# Shaping a nanobody against a Toprim domain

A lysine on one of the target's helices sits in the grasp of a nanobody loop, its long hydrocarbon stem against nonpolar and aromatic side chains and its charged tip paired with an aspartate. The target is a Toprim domain-containing protein from Candidatus Woesearchaeota. Nothing here has been tested at the bench: the structures and all effects on binding are computed.

Target sequence: MSKELEELEDWVSKLRDSEKLIIVEGKKDKIALEKLGIRNIRTLKNPLYKEVEEIAALCKEVVILTDLDKEGKQLYGKIKKDLAKNGVKVDNRFREFLFKNTKLRQIEGICTYLNKI

Starting nanobody: QVQLQESGGGLVQAGGSLRLSCAASGNSFIMGLMGWYRQAPGKERELVASITSGGTTLYADSVKGRFTISRDNAKNTVYLQMNSLKPEDTAVYYCAASRFGPPPGYWGDRLVYFYWGQGTQVTVSS

This is the structural model for those sequences.
Amino acid sequence: MSKELEELEDWVSKLRDSEKLIIVEGKKDKIALEKLGIRNIRTLKNPLYKEVEEIAALCKEVVILTDLDKEGKQLYGKIKKDLAKNGVKVDNRFREFLFKNTKLRQIEGICTYLNKI
Amino acid sequence: QVQLQESGGGLVQAGGSLRLSCAASGNSFIMGLMGWYRQAPGKERELVASITSGGTTLYADSVKGRFTISRDNAKNTVYLQMNSLKPEDTAVYYCAASRFGPPPGYWGDRLVYFYWGQGTQVTVSS
Repeated sequence: MSKELEELEDWVSKLRDSEKLIIVEGKKDKIALEKLGIRNIRTLKNPLYKEVEEIAALCKEVVILTDLDKEGKQLYGKIKKDLAKNGVKVDNRFREFLFKNTKLRQIEGICTYLNKI
Repeated sequence: QVQLQESGGGLVQAGGSLRLSCAASGNSFIMGLMGWYRQAPGKERELVASITSGGTTLYADSVKGRFTISRDNAKNTVYLQMNSLKPEDTAVYYCAASRFGPPPGYWGDRLVYFYWGQGTQVTVSS
């Protein structure tokens, strides 16, 4: 039975309905989320300090969906810290759900993951 | 658990018509996107037509003007009216659905459809 499928689909619906700005590492991550009907997705651009300043000019709260591997965790921590310095709150519930309830570690793989569970 | 069940396939002479139906059951939500794929022997599964819950459609070029997709949201059912059938339309036709409604540019990507039927054979004889 696919209780995980139901929970992850509900997660997708909640993320989409939140209408919060969603930060991902790259274009493939953005495309994967767009295939789920999620909008308002921004890819990170270098240099990060400028990207953080641009985000802070747009909104006061974001969701960060960098990959859940070691490198993605390090990037998450840096961006969260820099955004906080610029007055931007991070809603961590969506990222934490993926850690706790799925084996997904690369955001770009979410559609393939959903098709397998 | 969500299930998709196709019906209406069969054998028909070239120039004839068939109407396929696909009923979704086990879901509490309206499917954001429903559609039909087909697969001929030795070929890749290809999109035939898709339709959103709001009624926006997309058709493969090979079926435009001959096939019409429609849906009944109250019955959670999608239909494919296939007219002017050709031997080249011979394939297994699969119902496919997504809970979500991705932009039209993604409707040809099988990975946006998370629910699939078992398929129904359509055979068009010359």

Numbering runs sequentially along each chain and follows no antibody scheme. The lysine is target K35. Binder P102, Y106 and V112 lie against it, and binder D109 supplies the salt bridge. Y106 also touches target I31 and hydrogen-bonds to target E34. Binder R99 pairs with target E9 and D10, while binder Y115 hydrogen-bonds to E9. Binder F100 covers target E9, V12 and L36, and binder L111 and F114 meet target N115. All of these binder residues belong to CDR3, the third binding loop.

Each mutant is made from the best design so far, called the parent, and is compared with it.

## 1. S28→N/P102→I

The predicted binding verdict on S28→N/P102→I is steady. Binder position 28, in CDR1, has no lasting target contact with either side chain. I102 keeps the proline's contact with target K35 and adds L36. Binder P103 reaches target G37 and binder Y115 reaches target L5, but Y106 loses its hydrogen bond to target E34. Gains and losses may simply cancel, and neither change is kept.

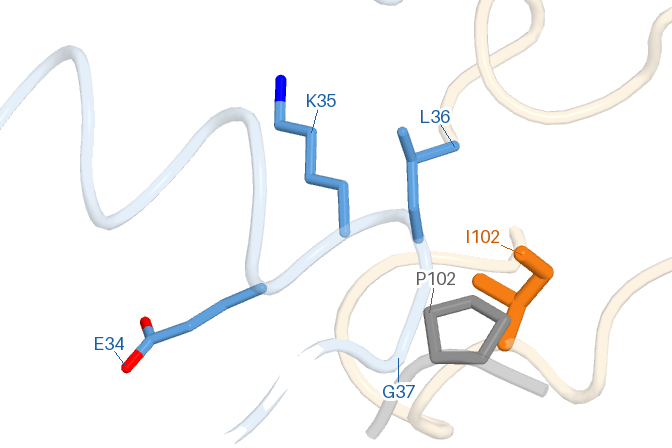
P102→I beside target E34, K35, L36 and G37, with the old side chain gray, the new one orange and target residues blue. The close-ups each come from a single predicted structure, whose polar contacts are dashed; the text goes by what most predictions agree on, which may be fewer bonds.

## 2. R99→K/Y106→R

As a variant of the parent, R99→K/Y106→R is predicted to be a far weaker binder. No reliable bound structure emerges, so we must reason from the old contacts. Lysine keeps the charge that pairs with target E9 and D10, but lacks arginine's broad hydrogen-bonding tip. Arginine at 106 replaces an aromatic ring with a positive charge beside target K35. Either could hurt, and the parent stays.

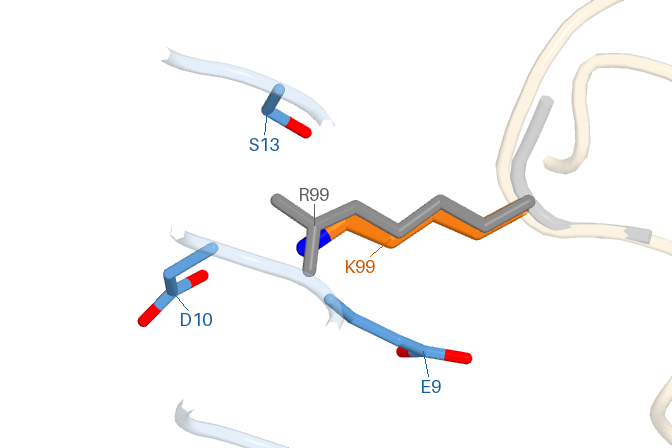
R99→K laid onto the parent's pose, near target E9, D10 and S13.

## 3. P102→L/D109→S

For P102→L/D109→S, the predicted outcome is a large loss of affinity. Both original residues contact target K35, and the mutant cannot be placed with confidence. Serine cannot make the salt bridge, while leucine removes a proline that may stiffen the loop. The two effects cannot be separated, and both changes are dropped.

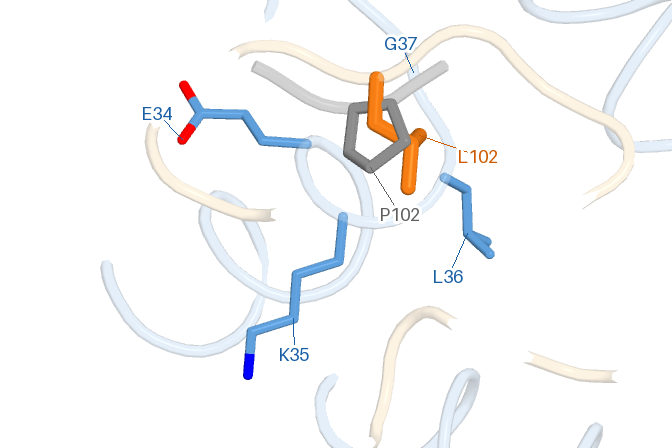
P102→L overlaid on the parent's pose, with target E34, K35, L36 and G37.

## 4. Y106→M/Y113→H

Basically, Y106→M/Y113→H pushes predicted binding sharply downward. The bound arrangement becomes uncertain. Methionine offers neither the flat ring that lies against target I31, E34 and K35 nor a hydroxyl. Binder Y113 only grazes target N115, which makes position 106 the likelier culprit, although Y113 could matter for the loop's own structure. The parent is retained.

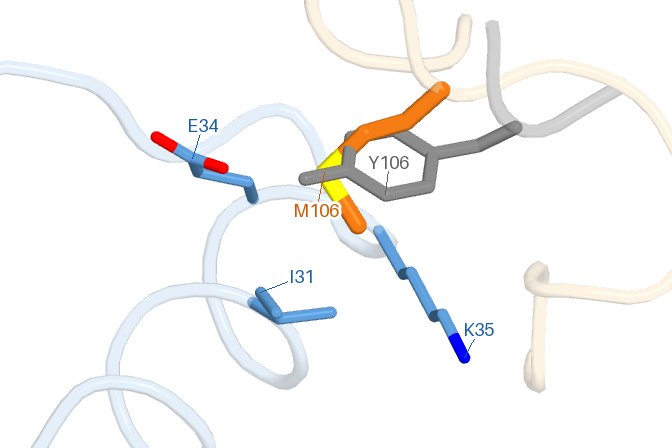
Y106→M placed on the parent's pose, beside target I31, E34 and K35.

## 5. Y115→F

With Y115→F, modelled target engagement is greatly reduced relative to the parent. This change removes only the hydroxyl that hydrogen-bonds to target E9, yet no dependable complex remains. Because the ring is preserved and nothing else is altered, it is reasonable to infer that this hydrogen bond helps anchor the loop. The tyrosine stays.

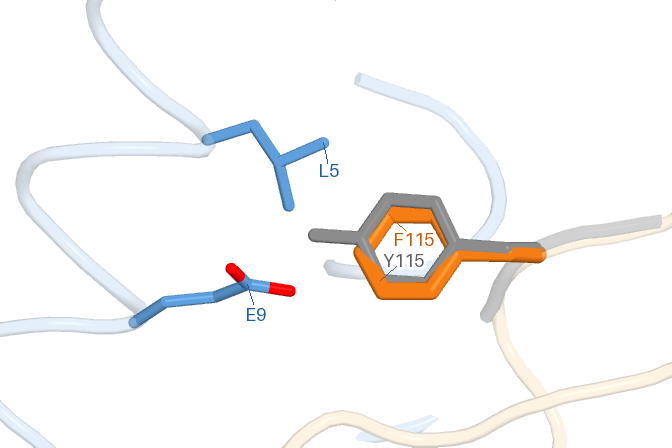
Y115→F laid onto the parent's pose, next to target L5 and E9.

## 6. F100→W

The computed verdict on F100→W is that binding worsens. Tryptophan keeps the contacts with target E9, V12 and L36 and even reaches R16, but neighbouring binder R99 loses its salt bridge to target D10. The larger ring may gain its extra reach by nudging that neighbour, a reminder to look beyond the residue being changed. Tryptophan is not adopted.

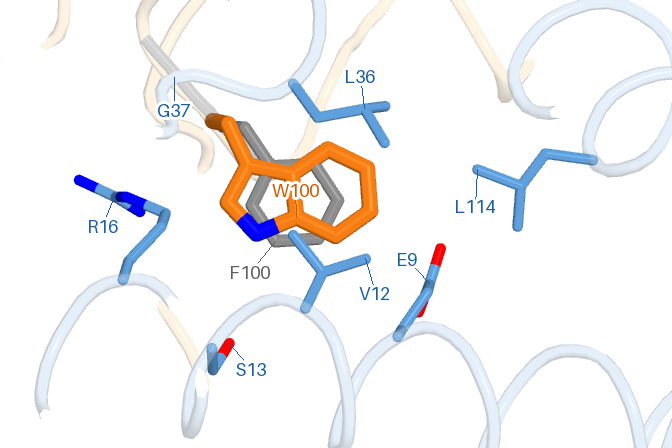
F100→W among target residues including E9, V12, R16 and L36.

## 7. F100→L/G101→Q

Set against the parent, F100→L/G101→Q is predicted to be a stronger binder. L100 still meets target V12 and L36 but leaves E9. Binder G101 brushes target G37, whereas Q101 has no persistent partner. Binder P102 loses target K35, and binder Y106 loses both its contact with target I31 and its hydrogen bond to E34. The only gain is binder Y115 against target L5.

These contacts do not explain the improvement. Replacing a flexible glycine might steady the loop, but neither change is tested alone. This mutant becomes the parent.

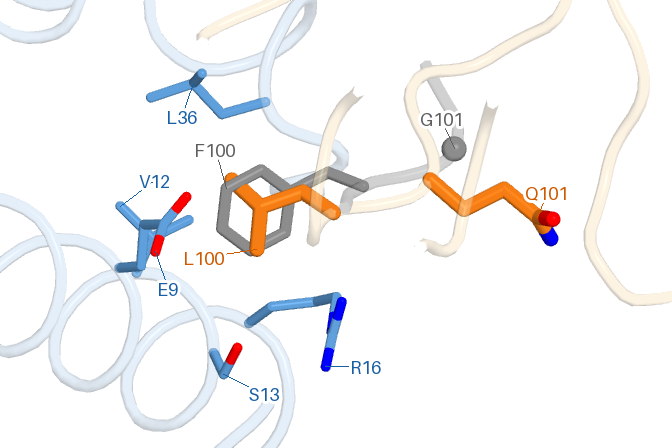
F100→L/G101→Q with target E9, V12, S13, R16 and L36.

## 8. G32→A

The predicted outcome for G32→A is a gain of affinity. Neither glycine nor alanine at this CDR1 position holds a steady contact with the target. Over in CDR3, however, L100 now touches target E9 and P103 touches target K35. The benefit therefore seems indirect: the added methyl group may restrict the backbone or support the binding loop. A32 is carried forward.

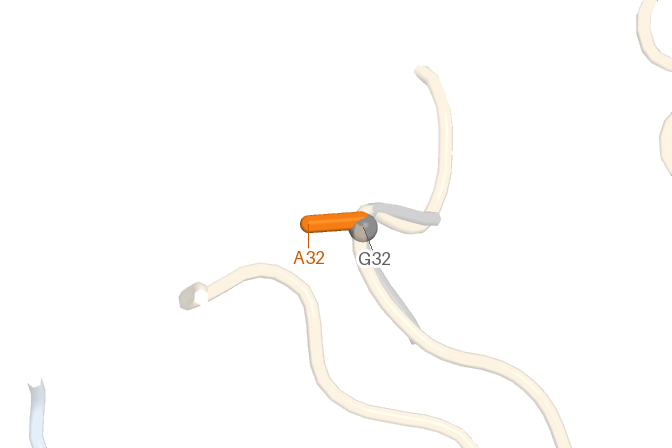
G32→A, with no target residue near enough to be drawn.

## 9. V112→K/Y115→F

In short, V112→K/Y115→F drives expected binding steeply downward. There is no trustworthy pose to inspect. In this parent, Y115 rests against target M1, L5 and E9 and still hydrogen-bonds to E9, and mutant 5 suggests that losing its hydroxyl could suffice. Lysine at 112 also puts a like charge where valine touches target K35, though its own cost is unknown. Neither change is kept.

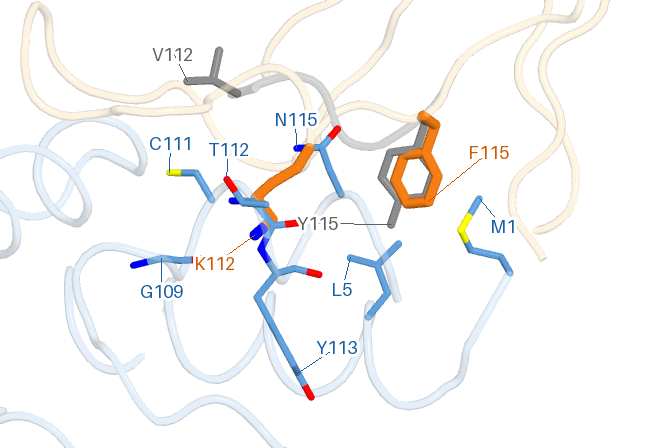
V112→K/Y115→F overlaid on the parent's pose, with target residues including M1, L5, T112 and N115.

## 10. L100→F/F114→L

The modelled effect of L100→F/F114→L is improved target engagement relative to the parent. The restored F100 covers target E9, V12 and L36 and adds S13. At binder position 114, leucine gives up the ring's contacts with target L36, L114 and N115 and settles against target E9.

Binder P102 regains target K35, and binder Y106 recovers target I31 and the hydrogen bond to E34. Binder P103 leaves K35, and framework Q1 loses a hydrogen bond to the backbone of target M1. Since both phenylalanines touch L36 in the starting design, a smaller residue at 114 may let F100 sit better, but the credit belongs to the pair. Both changes enter the parent.

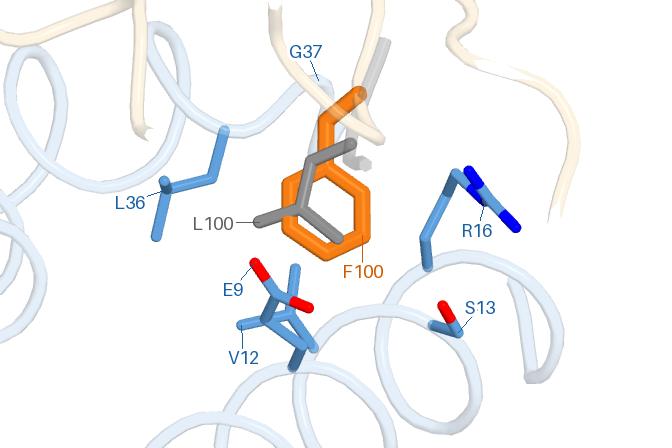
L100→F among target E9, V12, S13, R16, L36 and G37.

## 11. Y113→I/L114→Q

For Y113→I/L114→Q in the binder, the predicted verdict is much worse binding. The mutant finds no convincing placement. Glutamine puts a polar amide where leucine lies against target E9. Isoleucine replaces a tyrosine that hardly meets target N115, but its branching near the backbone could reshape the loop. Either may be responsible, and the parent stands.

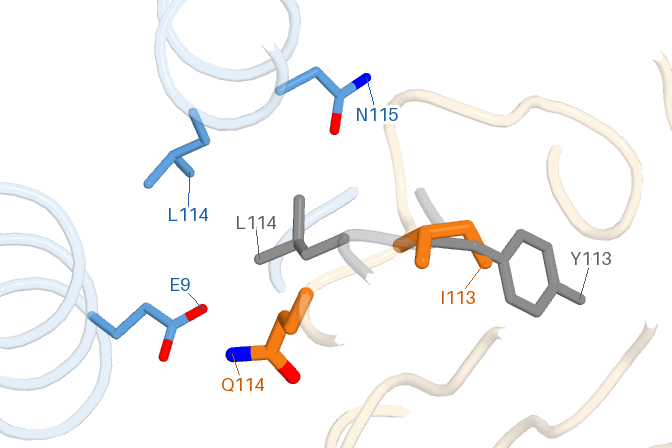
Binder Y113→I/L114→Q near target E9, L114 and N115.

## 12. D109→P/Y115→R

As a variant of the parent, D109→P/Y115→R is expected to bind far more weakly. Its position on the target is unresolved. Proline removes the salt bridge to target K35 and constrains the backbone. Arginine could in principle pair with target E9, but it sacrifices the ring lying against L5 and E9. Both ends of the interface are probably disturbed, and the changes are discarded.

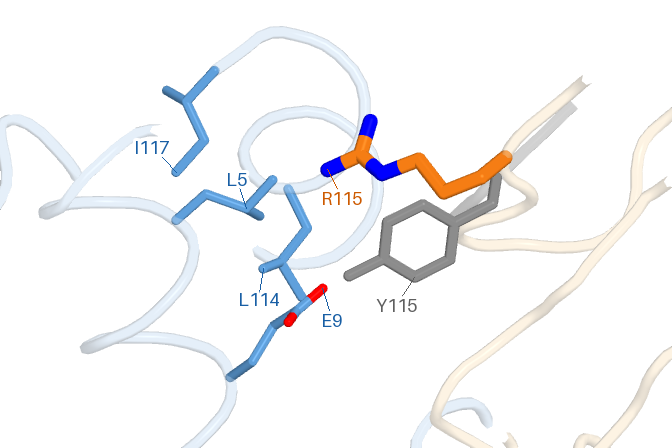
Y115→R beside target L5, E9, L114 and I117.

## 13. P102→L/V112→I

The computed outcome for P102→L/V112→I is a large loss of affinity. Both parent residues touch target K35, and although both replacements remain nonpolar, no well-defined complex results. Extra bulk may crowd the lysine. Loss of proline alone is an incomplete explanation, because mutant 1 tolerates isoleucine at 102, albeit in an earlier parent. Neither change goes forward.

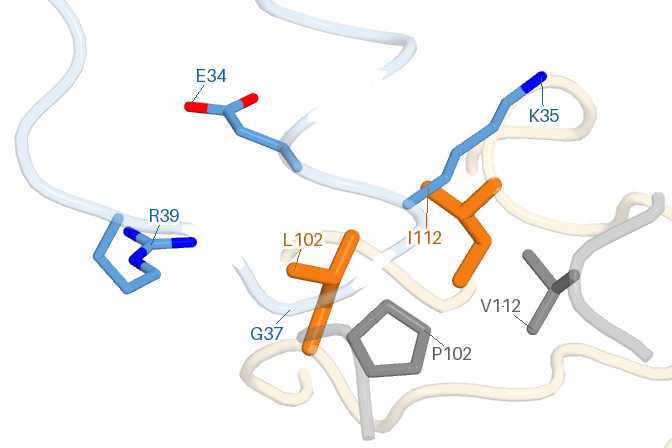
P102→L/V112→I with target E34, K35, G37 and R39.

## 14. R99→I

Put simply, R99→I moves predicted binding downward. Isoleucine still lies against target E9 but cannot form the salt bridges to E9 and D10. Binder F100 also loses target S13, and binder Y115 no longer packs against E9. Nonpolar contact seems enough to preserve the pose, but not to replace a positive charge at this acidic patch. R99 stays.

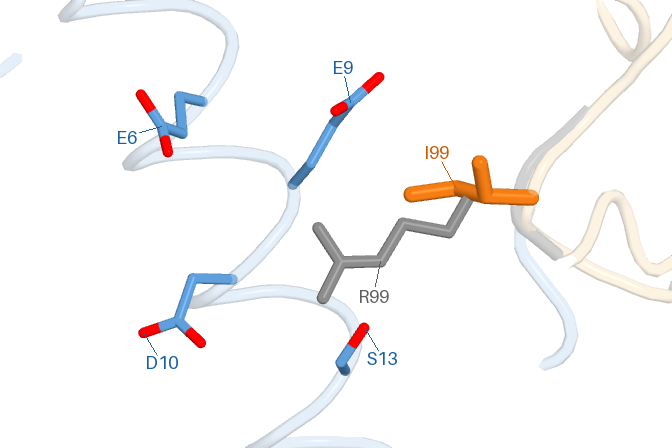
R99→I facing target E6, E9, D10 and S13.

## 15. P102→L/L111→E

Under P102→L/L111→E, predicted target engagement falls far below the parent's. No credible bound structure is found. Binder L111 touches target N115 and makes a backbone hydrogen bond to it. Glutamate could keep such a bond, but replaces the nonpolar side chain with a charged one. Leucine at 102, next to target K35, again accompanies a large loss, which is suspicious, but it never appears alone. The parent is unchanged.

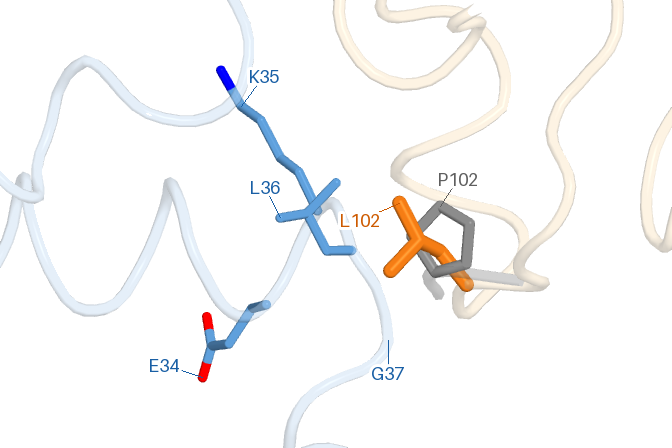
P102→L beside target E34, K35, L36 and G37.

## 16. R110→S

The modelled verdict on R110→S is that binding holds about steady. Arginine and serine both merely skim target N115, so the side chain's size and charge appear to matter little here. A residue can sit between two contacting neighbours and still contribute little itself. With no clear gain, the parent keeps R110.

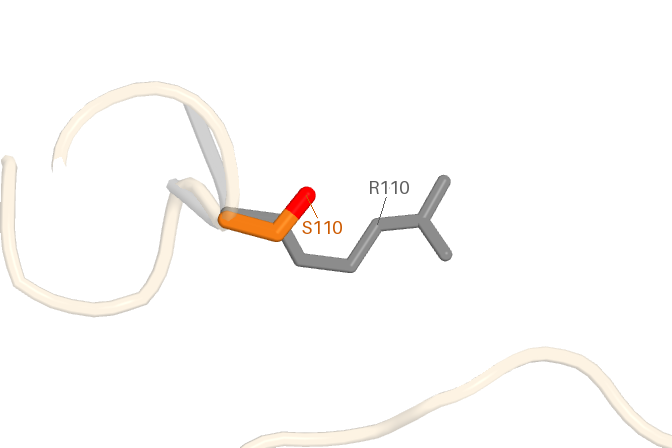
R110→S, with no target residue within drawing range.

## 17. D109→Y

Compared with the parent, D109→Y is predicted to be a far weaker binder. Tyrosine cannot form the salt bridge to target K35, and the mutant has no reliable pose. This single change shows that position 109 matters in its own right. The ring's bulk may contribute, but loss of the negative charge is the explanation that also fits the serine and proline mutants. D109 is retained.

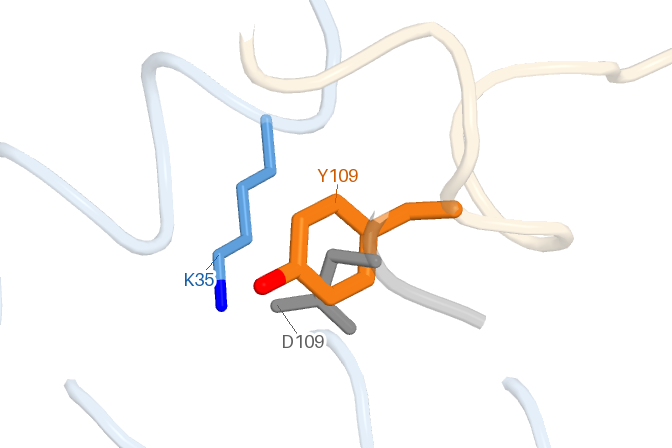
D109→Y next to target K35.

## The resulting design

The best design is mutant 10, which is predicted to bind far better than the starting nanobody and has a confidently modelled interface. It carries G32→A/G101→Q/F114→L, with position 100 back at its original phenylalanine.

Final sequence: QVQLQESGGGLVQAGGSLRLSCAASGNSFIMALMGWYRQAPGKERELVASITSGGTTLYADSVKGRFTISRDNAKNTVYLQMNSLKPEDTAVYYCAASRFQPPPGYWGDRLVYLYWGQGTQVTVSS

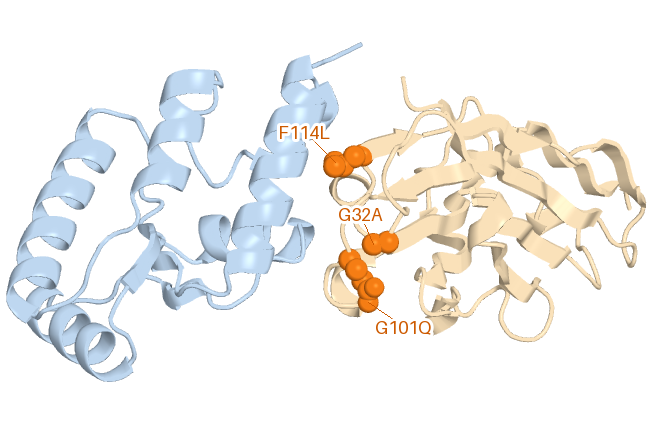
The whole final complex, with the target pale blue, the binder pale orange and the side chains that differ from the start as orange spheres.

## What this target wants

The predictions favor a binder that satisfies both charged regions of the site. Target E9 and D10 are best served by arginine at binder position 99, together with a tyrosine at 115 whose hydroxyl reaches E9. Target K35 calls for aspartate at binder position 109. Binder P102, Y106 and V112 around that lysine, and L111 against target N115, are worth preserving too, although the evidence for them comes only from paired changes.

Over target V12 and L36, the predictions favor a hydrophobic residue smaller than tryptophan at binder position 100, with the best result from phenylalanine there and leucine at 114. Away from direct contact, they favor alanine at 32 and accommodate glutamine at 101.

They argue against removing the hydroxyl at 115 or the charges at 99 and 109, and suggest caution with leucine at 102 or a new positive charge beside target K35. Extra contact alone is a poor guide on this surface, where the favored design keeps its polar anchors and adjusts the residues around them.